# Design review: a minibinder against a Bacillaceae PilZ domain-containing protein

The target was a PilZ domain-containing protein from Bacillaceae, and the sequence used may represent a single domain of it. The binding site combined strands and loops, with a mix of hydrophobic and charged side chains.

Target sequence: MHFKREEPFRFLFETPIVGTFSIAKYDNKEIDSKPGPLSVIDLSPKGIKIITPLDLPIFNHQIQLKISFYLNEKPIHITGLCVWKEKRHTEYLYGIEAFNDVEEQAILITELKTYAKKKRDTQ

Starting design, an 83-residue minibinder: QPPFSLSEEDYERYYEVASETLRRQIEEAGLPPLSEEEMRELFEEVSEDFIRNVRAGGETGKAGEEFLELFTLLFFNQYYASQ

On the target, the site included strand residues I23, Y26 and P37, a loop running from N28 to P35, and a second loop stretch from P53 to P57, with H61 nearby. The binder faced this surface mainly with helix 3. All structures and binding effects described here were computed, and none was measured. Each candidate was made from the best design so far and compared with it.

## A81Q

Binder A81, on helix 3, lay in light contact with target P35, G36 and P37. With glutamine in its place, the candidate ranked lower than the starting design.

Q81 only brushed those residues and target K34. Binder A29 gained packing on target T90, while binder Q78 stopped packing on K34. The longer side chain may have disturbed its neighbour without making a firm contact of its own.

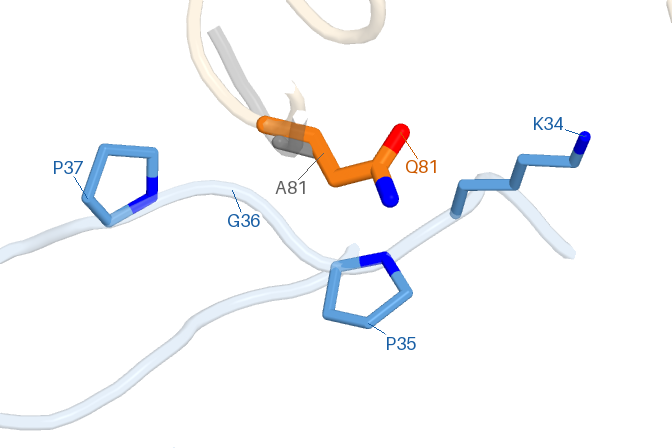
A81Q beside target K34, P35, G36 and P37, with the old side chain in gray, the new one in orange and target residues in blue. Here and below, any dashes link polar atoms that lie close in one sampled model; a bond that most other predictions lack is treated as absent in the text.

## E69I

Isoleucine replaced binder E69, a helix 3 residue that packed against target P57 and hydrogen-bonded to target H61. Computed binding went down sharply.

I69 found no lasting contact, and the binder shifted. Binder L73 lost its packing on target Y26 and L56, and binder F67 moved from target K29 to Y26. A salt bridge from binder R52 to target D32 and a hydrogen bond from binder E66 to H61 appeared but did not compensate. The glutamate probably helped hold helix 3 in register through a bond that isoleucine cannot form.

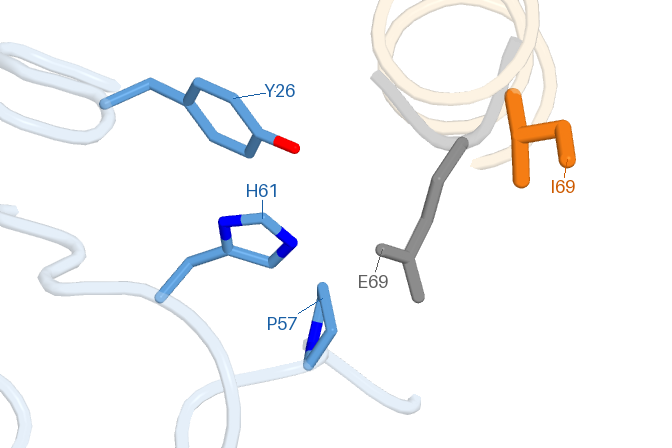
E69I with target Y26, P57 and H61.

## L70R

In the starting design, binder L70 on helix 3 rested against the aromatic target residue Y26. Mutating it to arginine was predicted to weaken binding greatly.

The candidate could not be placed reliably on the target, so its contacts were unknown. A likely explanation is that a long, charged side chain was a poor match for the nonpolar surface that leucine had covered.

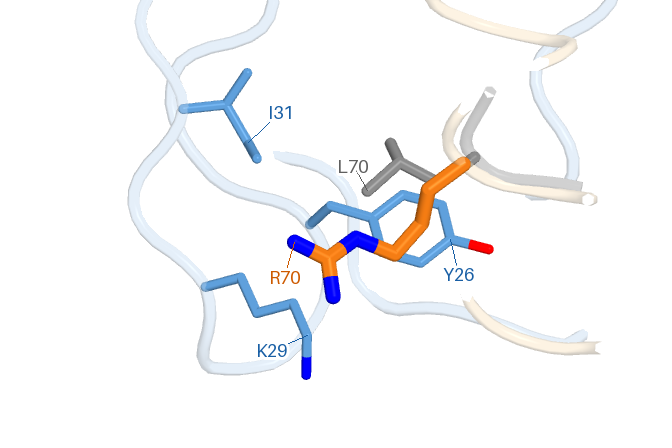
L70R superimposed on the earlier design's pose, with target Y26, K29 and I31.

## Y80F

Near the end of helix 3, binder Y80 packed against target P37 and P53. This mutation removed its hydroxyl group. Computed binding was essentially unchanged, and the starting design remained the best design so far.

F80 lay against target P53 and L54. Aromatic rings often stack well on proline, and the result suggested that the ring mattered more here than the hydroxyl.

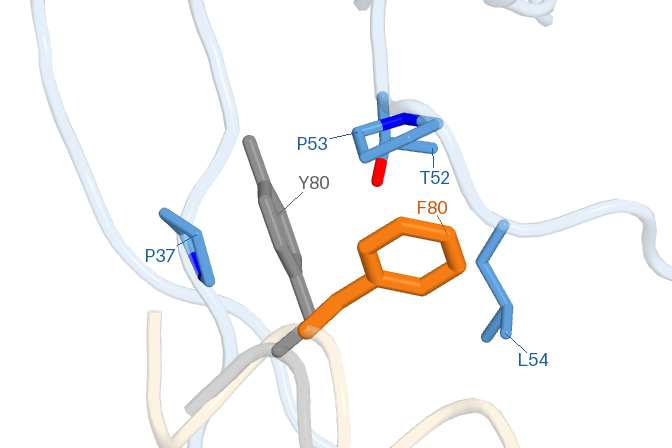
Y80F with target P37, T52, P53 and L54.

## N77W

Binder N77, also on helix 3, hydrogen-bonded to the backbone of target K34. The candidate carrying tryptophan there ranked far lower.

No dependable model of the complex emerged. Asparagine's compact amide can approach a backbone closely, and the bulky indole probably could neither fit that space nor reproduce the bond.

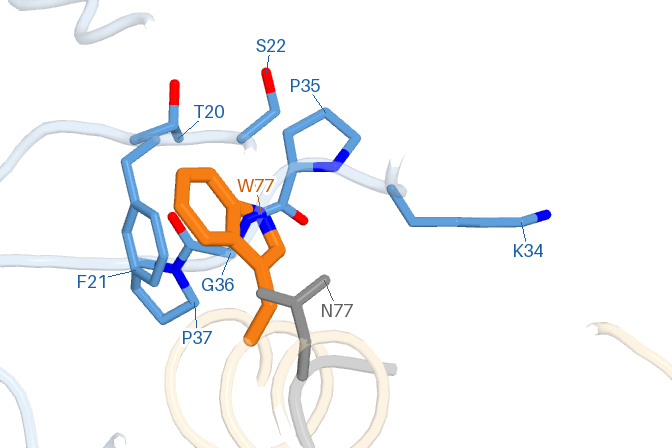
N77W overlaid on the earlier design's pose, near target F21, S22, K34, P35 and G36.

## Y80S

Serine took the place of binder Y80, whose ring lay on target P37 and P53. Computed binding went down.

S80 made no persistent contact with the target, and binder L73 lost its packing on target L56. Since phenylalanine had been tolerated, the cost most likely came from losing the ring, with serine too short to reach the prolines.

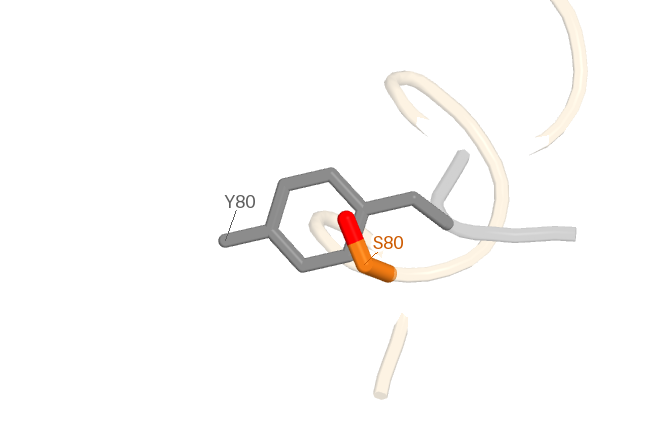
Y80S with the old binder laid onto the new pose and no target residue close enough to be drawn.

## Y80E

The same binder tyrosine, packed on target P37 and P53, was next changed to glutamate. This was predicted to weaken binding by a wide margin.

The binder's position on the target became uncertain. Beyond removing the ring, glutamate would have brought a charge to a largely nonpolar patch, which may explain why it cost more than serine.

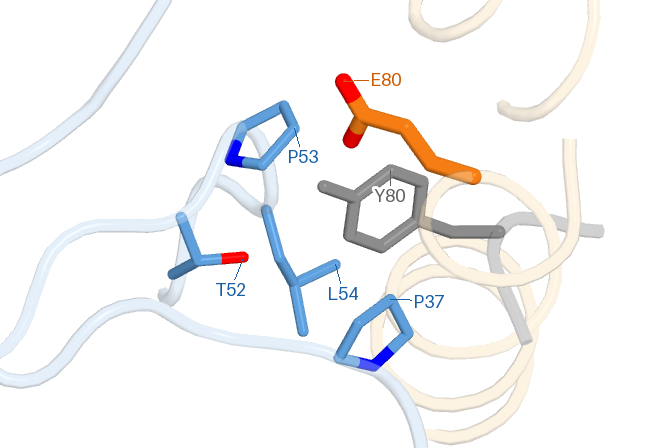
Y80E placed on the earlier design's pose, with target P37, T52, P53 and L54.

## N77Y

This candidate put tyrosine at binder N77, the hydrogen-bond partner of the target K34 backbone. It ranked far below the starting design.

As with tryptophan, the prediction gave no trustworthy arrangement of the two proteins. Both results pointed to a tight, polar position unsuited to large rings, although they did not separate crowding from loss of the hydrogen bond.

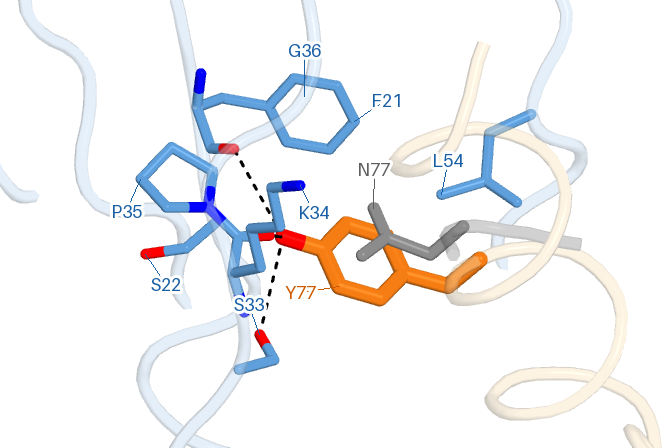
N77Y among target F21, S22, S33, K34, P35, G36 and L54.

## L74K

Binder L74 on helix 3 only grazed target I23, I31 and S33. When it became lysine, computed binding fell steeply.

The model did not settle on a credible pose, and leucine's light contacts did not by themselves explain so large an effect. Lysine may have buried a charge beside the target isoleucines, or been repelled by target K34.

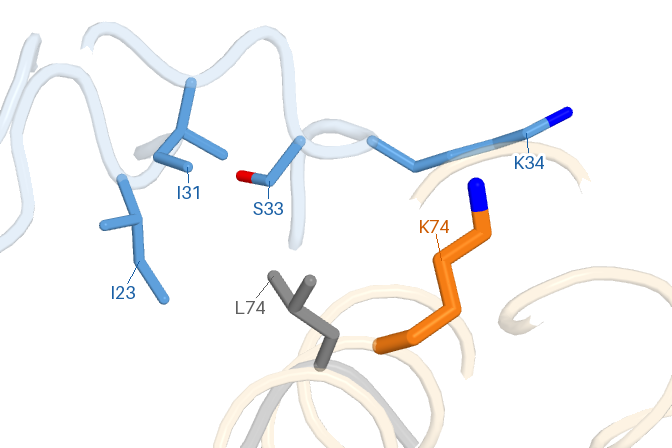
L74K superimposed on the earlier design's pose, with target I23, I31, S33 and K34.

## F76S

Binder F76, a helix 3 residue packed against target P53 and L54, was mutated to serine. The candidate ranked higher and became the best design so far, so F76S was carried forward.

S76 kept only a glancing contact with L54, and the gains appeared elsewhere. On binder helix 1, E28 formed a salt bridge with target K87 and A29 packed on target T90. Binder L70 also reached target I31. Removing the bulky ring may have let the binder settle more closely over a wider area.

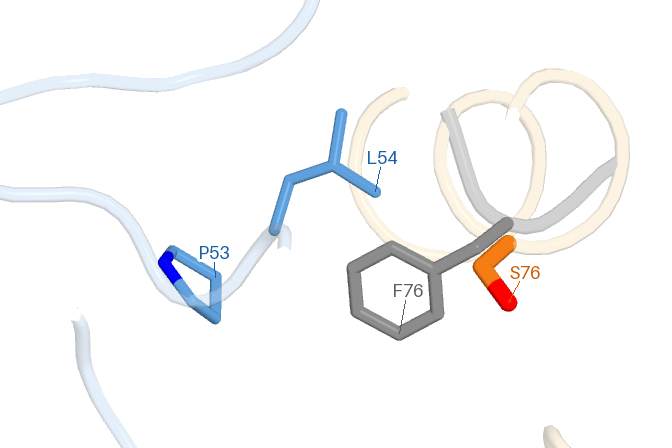
F76S beside target P53 and L54.

## E69F

In the F76S design, binder E69 still packed on target P57 and hydrogen-bonded to target H61. Phenylalanine at this position was predicted to weaken binding.

F69 merely skimmed target Y26 and H61. As with isoleucine, a hydrophobic side chain apparently could not stand in for the directional polar contact.

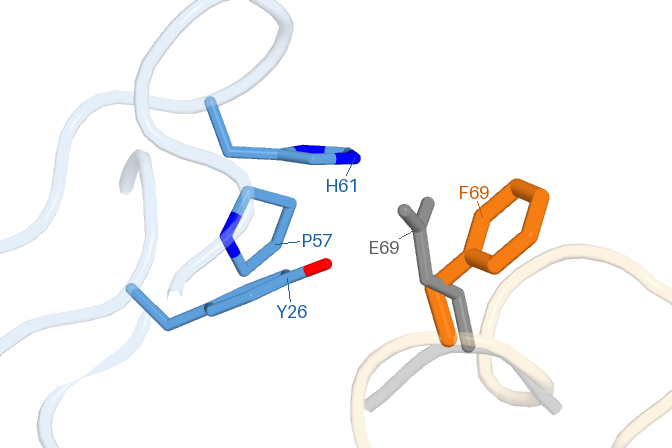
E69F with target Y26, P57 and H61.

## Q78E

Binder Q78 on helix 3 packed against target K34 and was changed to glutamate. Computed binding went up, making F76S/Q78E the best design so far.

E78 kept the packing and added a salt bridge to K34. Binder A81 now packed on that lysine too, and binder S82 hydrogen-bonded to it. In exchange, binder D49 lost its salt bridge to K34, and binder Y80 came away from target P37. Adding a negative charge with little change in shape probably drew the lysine toward the end of helix 3.

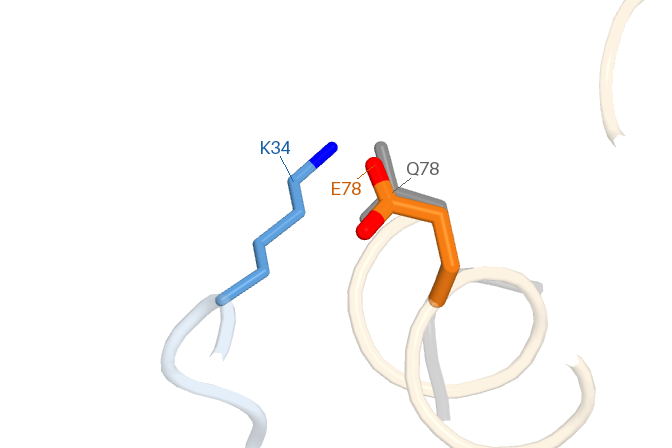
Q78E next to target K34.

## Y80L

Leucine was substituted for binder Y80, which in F76S/Q78E rested on target P53 and L54. The candidate ranked much lower.

There was no reliable pose to inspect. Taken with the other mutations here, the result suggested a need for a flat aromatic ring that hydrophobicity alone did not meet. Why leucine cost more than serine was unclear, and the two were tried in different backgrounds.

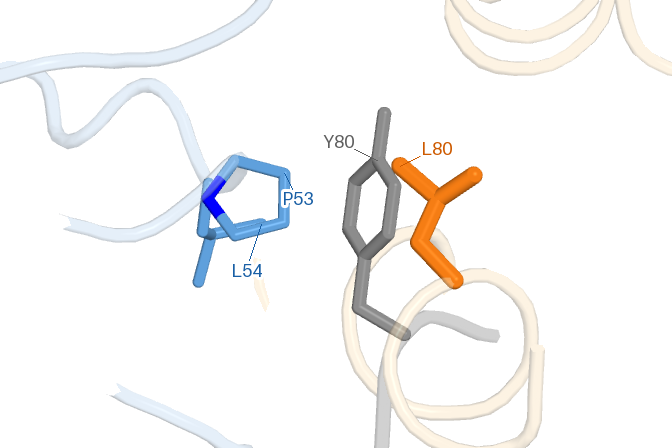
Y80L with target P53 and L54.

## E69P

Binder E69, whose contact at this stage was its hydrogen bond to target H61, was replaced by proline. Computed binding went down.

P69 sat loosely against target Y26, P57 and H61. Binder L73 lost its packing on Y26, and binder S82 lost its bond to target K34. Binder E59 gained a salt bridge to target K29 and binder Y80 returned to target P37, but these did not offset the losses. The missing H61 bond was again a plausible cause, and proline may also have strained helix 3.

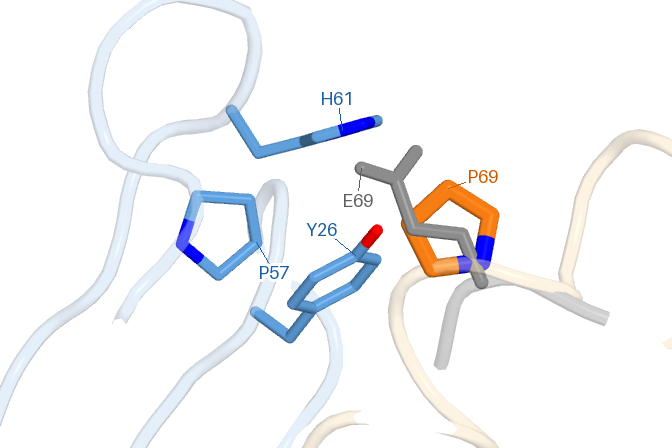
E69P near target Y26, P57 and H61.

## L73A

From the middle of helix 3, binder L73 nestled among target I23, Y26, L54, L56 and P57. Shortening it to alanine was predicted to weaken binding severely.

A73 made only faint contact with the target loop from L54 to P57, and binder A81 and S82 let go of target K34. New contacts formed from binder E59 and E66 to target K29, and from binder E69 to target N60. These apparently could not make up for an unfilled hydrophobic pocket at the centre of the site.

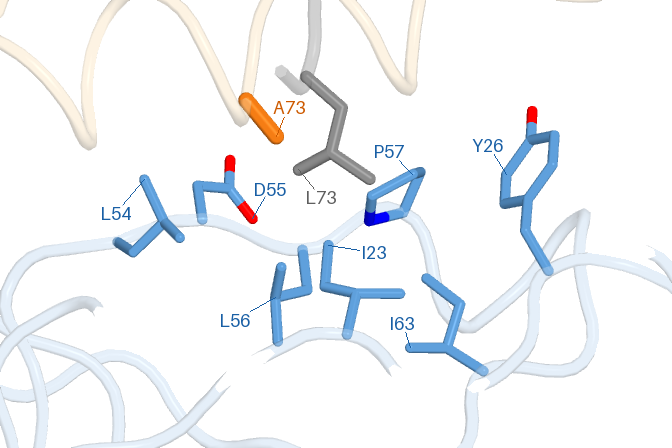
L73A surrounded by target I23, Y26, L54, D55, L56, P57 and I63.

## G57N

Binder G57, on helix 2, had no consistent contact with the target. With asparagine there, the candidate ranked higher, and G57N joined the best design so far.

N57 packed on target K29 and hydrogen-bonded to the backbone of target E30. Nearby, binder N53 gained packing on target I31, and binder E59 gained both packing and a salt bridge with K29. The new amide probably steadied this target loop against helix 2, helping its neighbours engage.

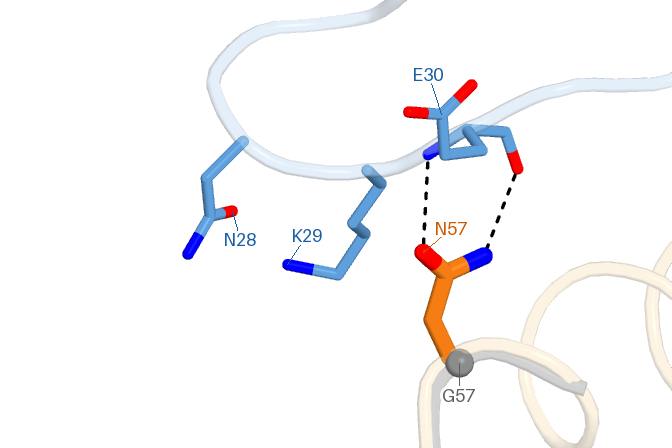
G57N beside target N28, K29 and E30.

## E78D

Binder E78 packed on target K34 and formed a salt bridge with it. Aspartate, one methylene shorter, left computed binding about level, and E78 was retained.

D78 kept the salt bridge but not the packing, while binder E45 gained its own salt bridge to K34. The negative charge seemed to matter more than the length of the side chain.

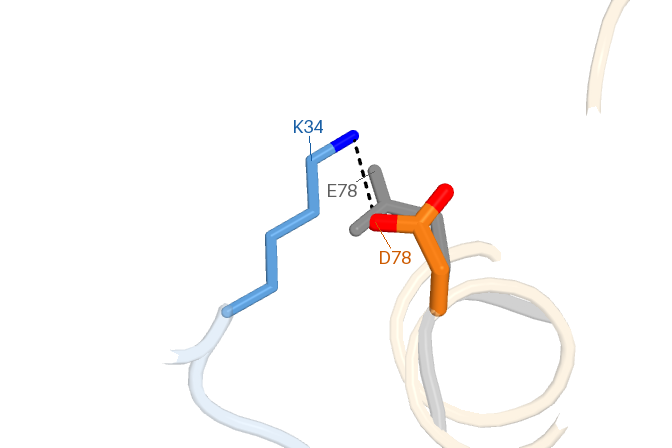
E78D next to target K34.

## F76S/Q78E/G57N

The best design overall carried F76S/Q78E/G57N. It ranked far higher than the starting design, and its interface was predicted with confidence.

Final sequence: QPPFSLSEEDYERYYEVASETLRRQIEEAGLPPLSEEEMRELFEEVSEDFIRNVRANGETGKAGEEFLELFTLLFSNEYYASQ

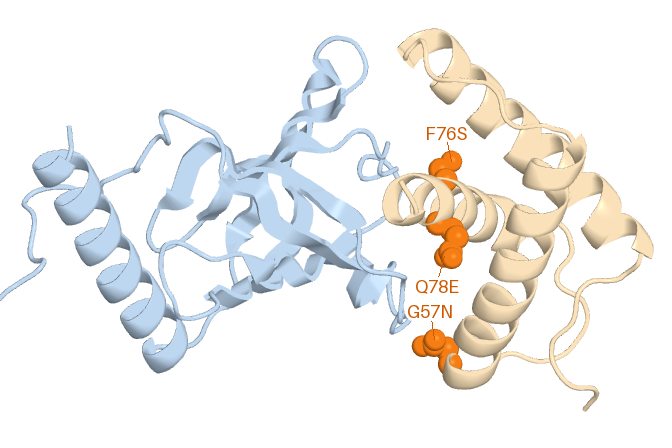
The whole final complex, with the target in pale blue, the binder in pale orange and the side chains that differ from the start as orange spheres.

## What the predictions favored for this target

The predictions favored a hydrophobic centre on binder helix 3, with L73 filling the pocket around target I23, Y26, L54, L56 and P57, and binder L70 covering target Y26 and I31. Leucine was also much preferred to lysine at binder position 74. Position 80 called for an aromatic ring, tyrosine or phenylalanine, against target P53 and its neighbours. At position 76, a small serine outranked phenylalanine despite touching less of the target.

Around that centre, the favored polar residues each had a specific partner. Binder E69 bonded to target H61, and binder asparagines 53, 57 and 77 bonded to the target backbone at D32, E30 and K34, respectively. Either acidic residue at binder position 78 paired with target K34. Binder E28 and E59 made further salt bridges to target K87 and K29, although they, like N53, were never mutated.

The changes to avoid were those that lowered computed binding: a positive charge at binder position 70 or 74, alanine at 73, large rings at 77, non-aromatic residues at 80, glutamine at 81, and nonpolar replacements for E69.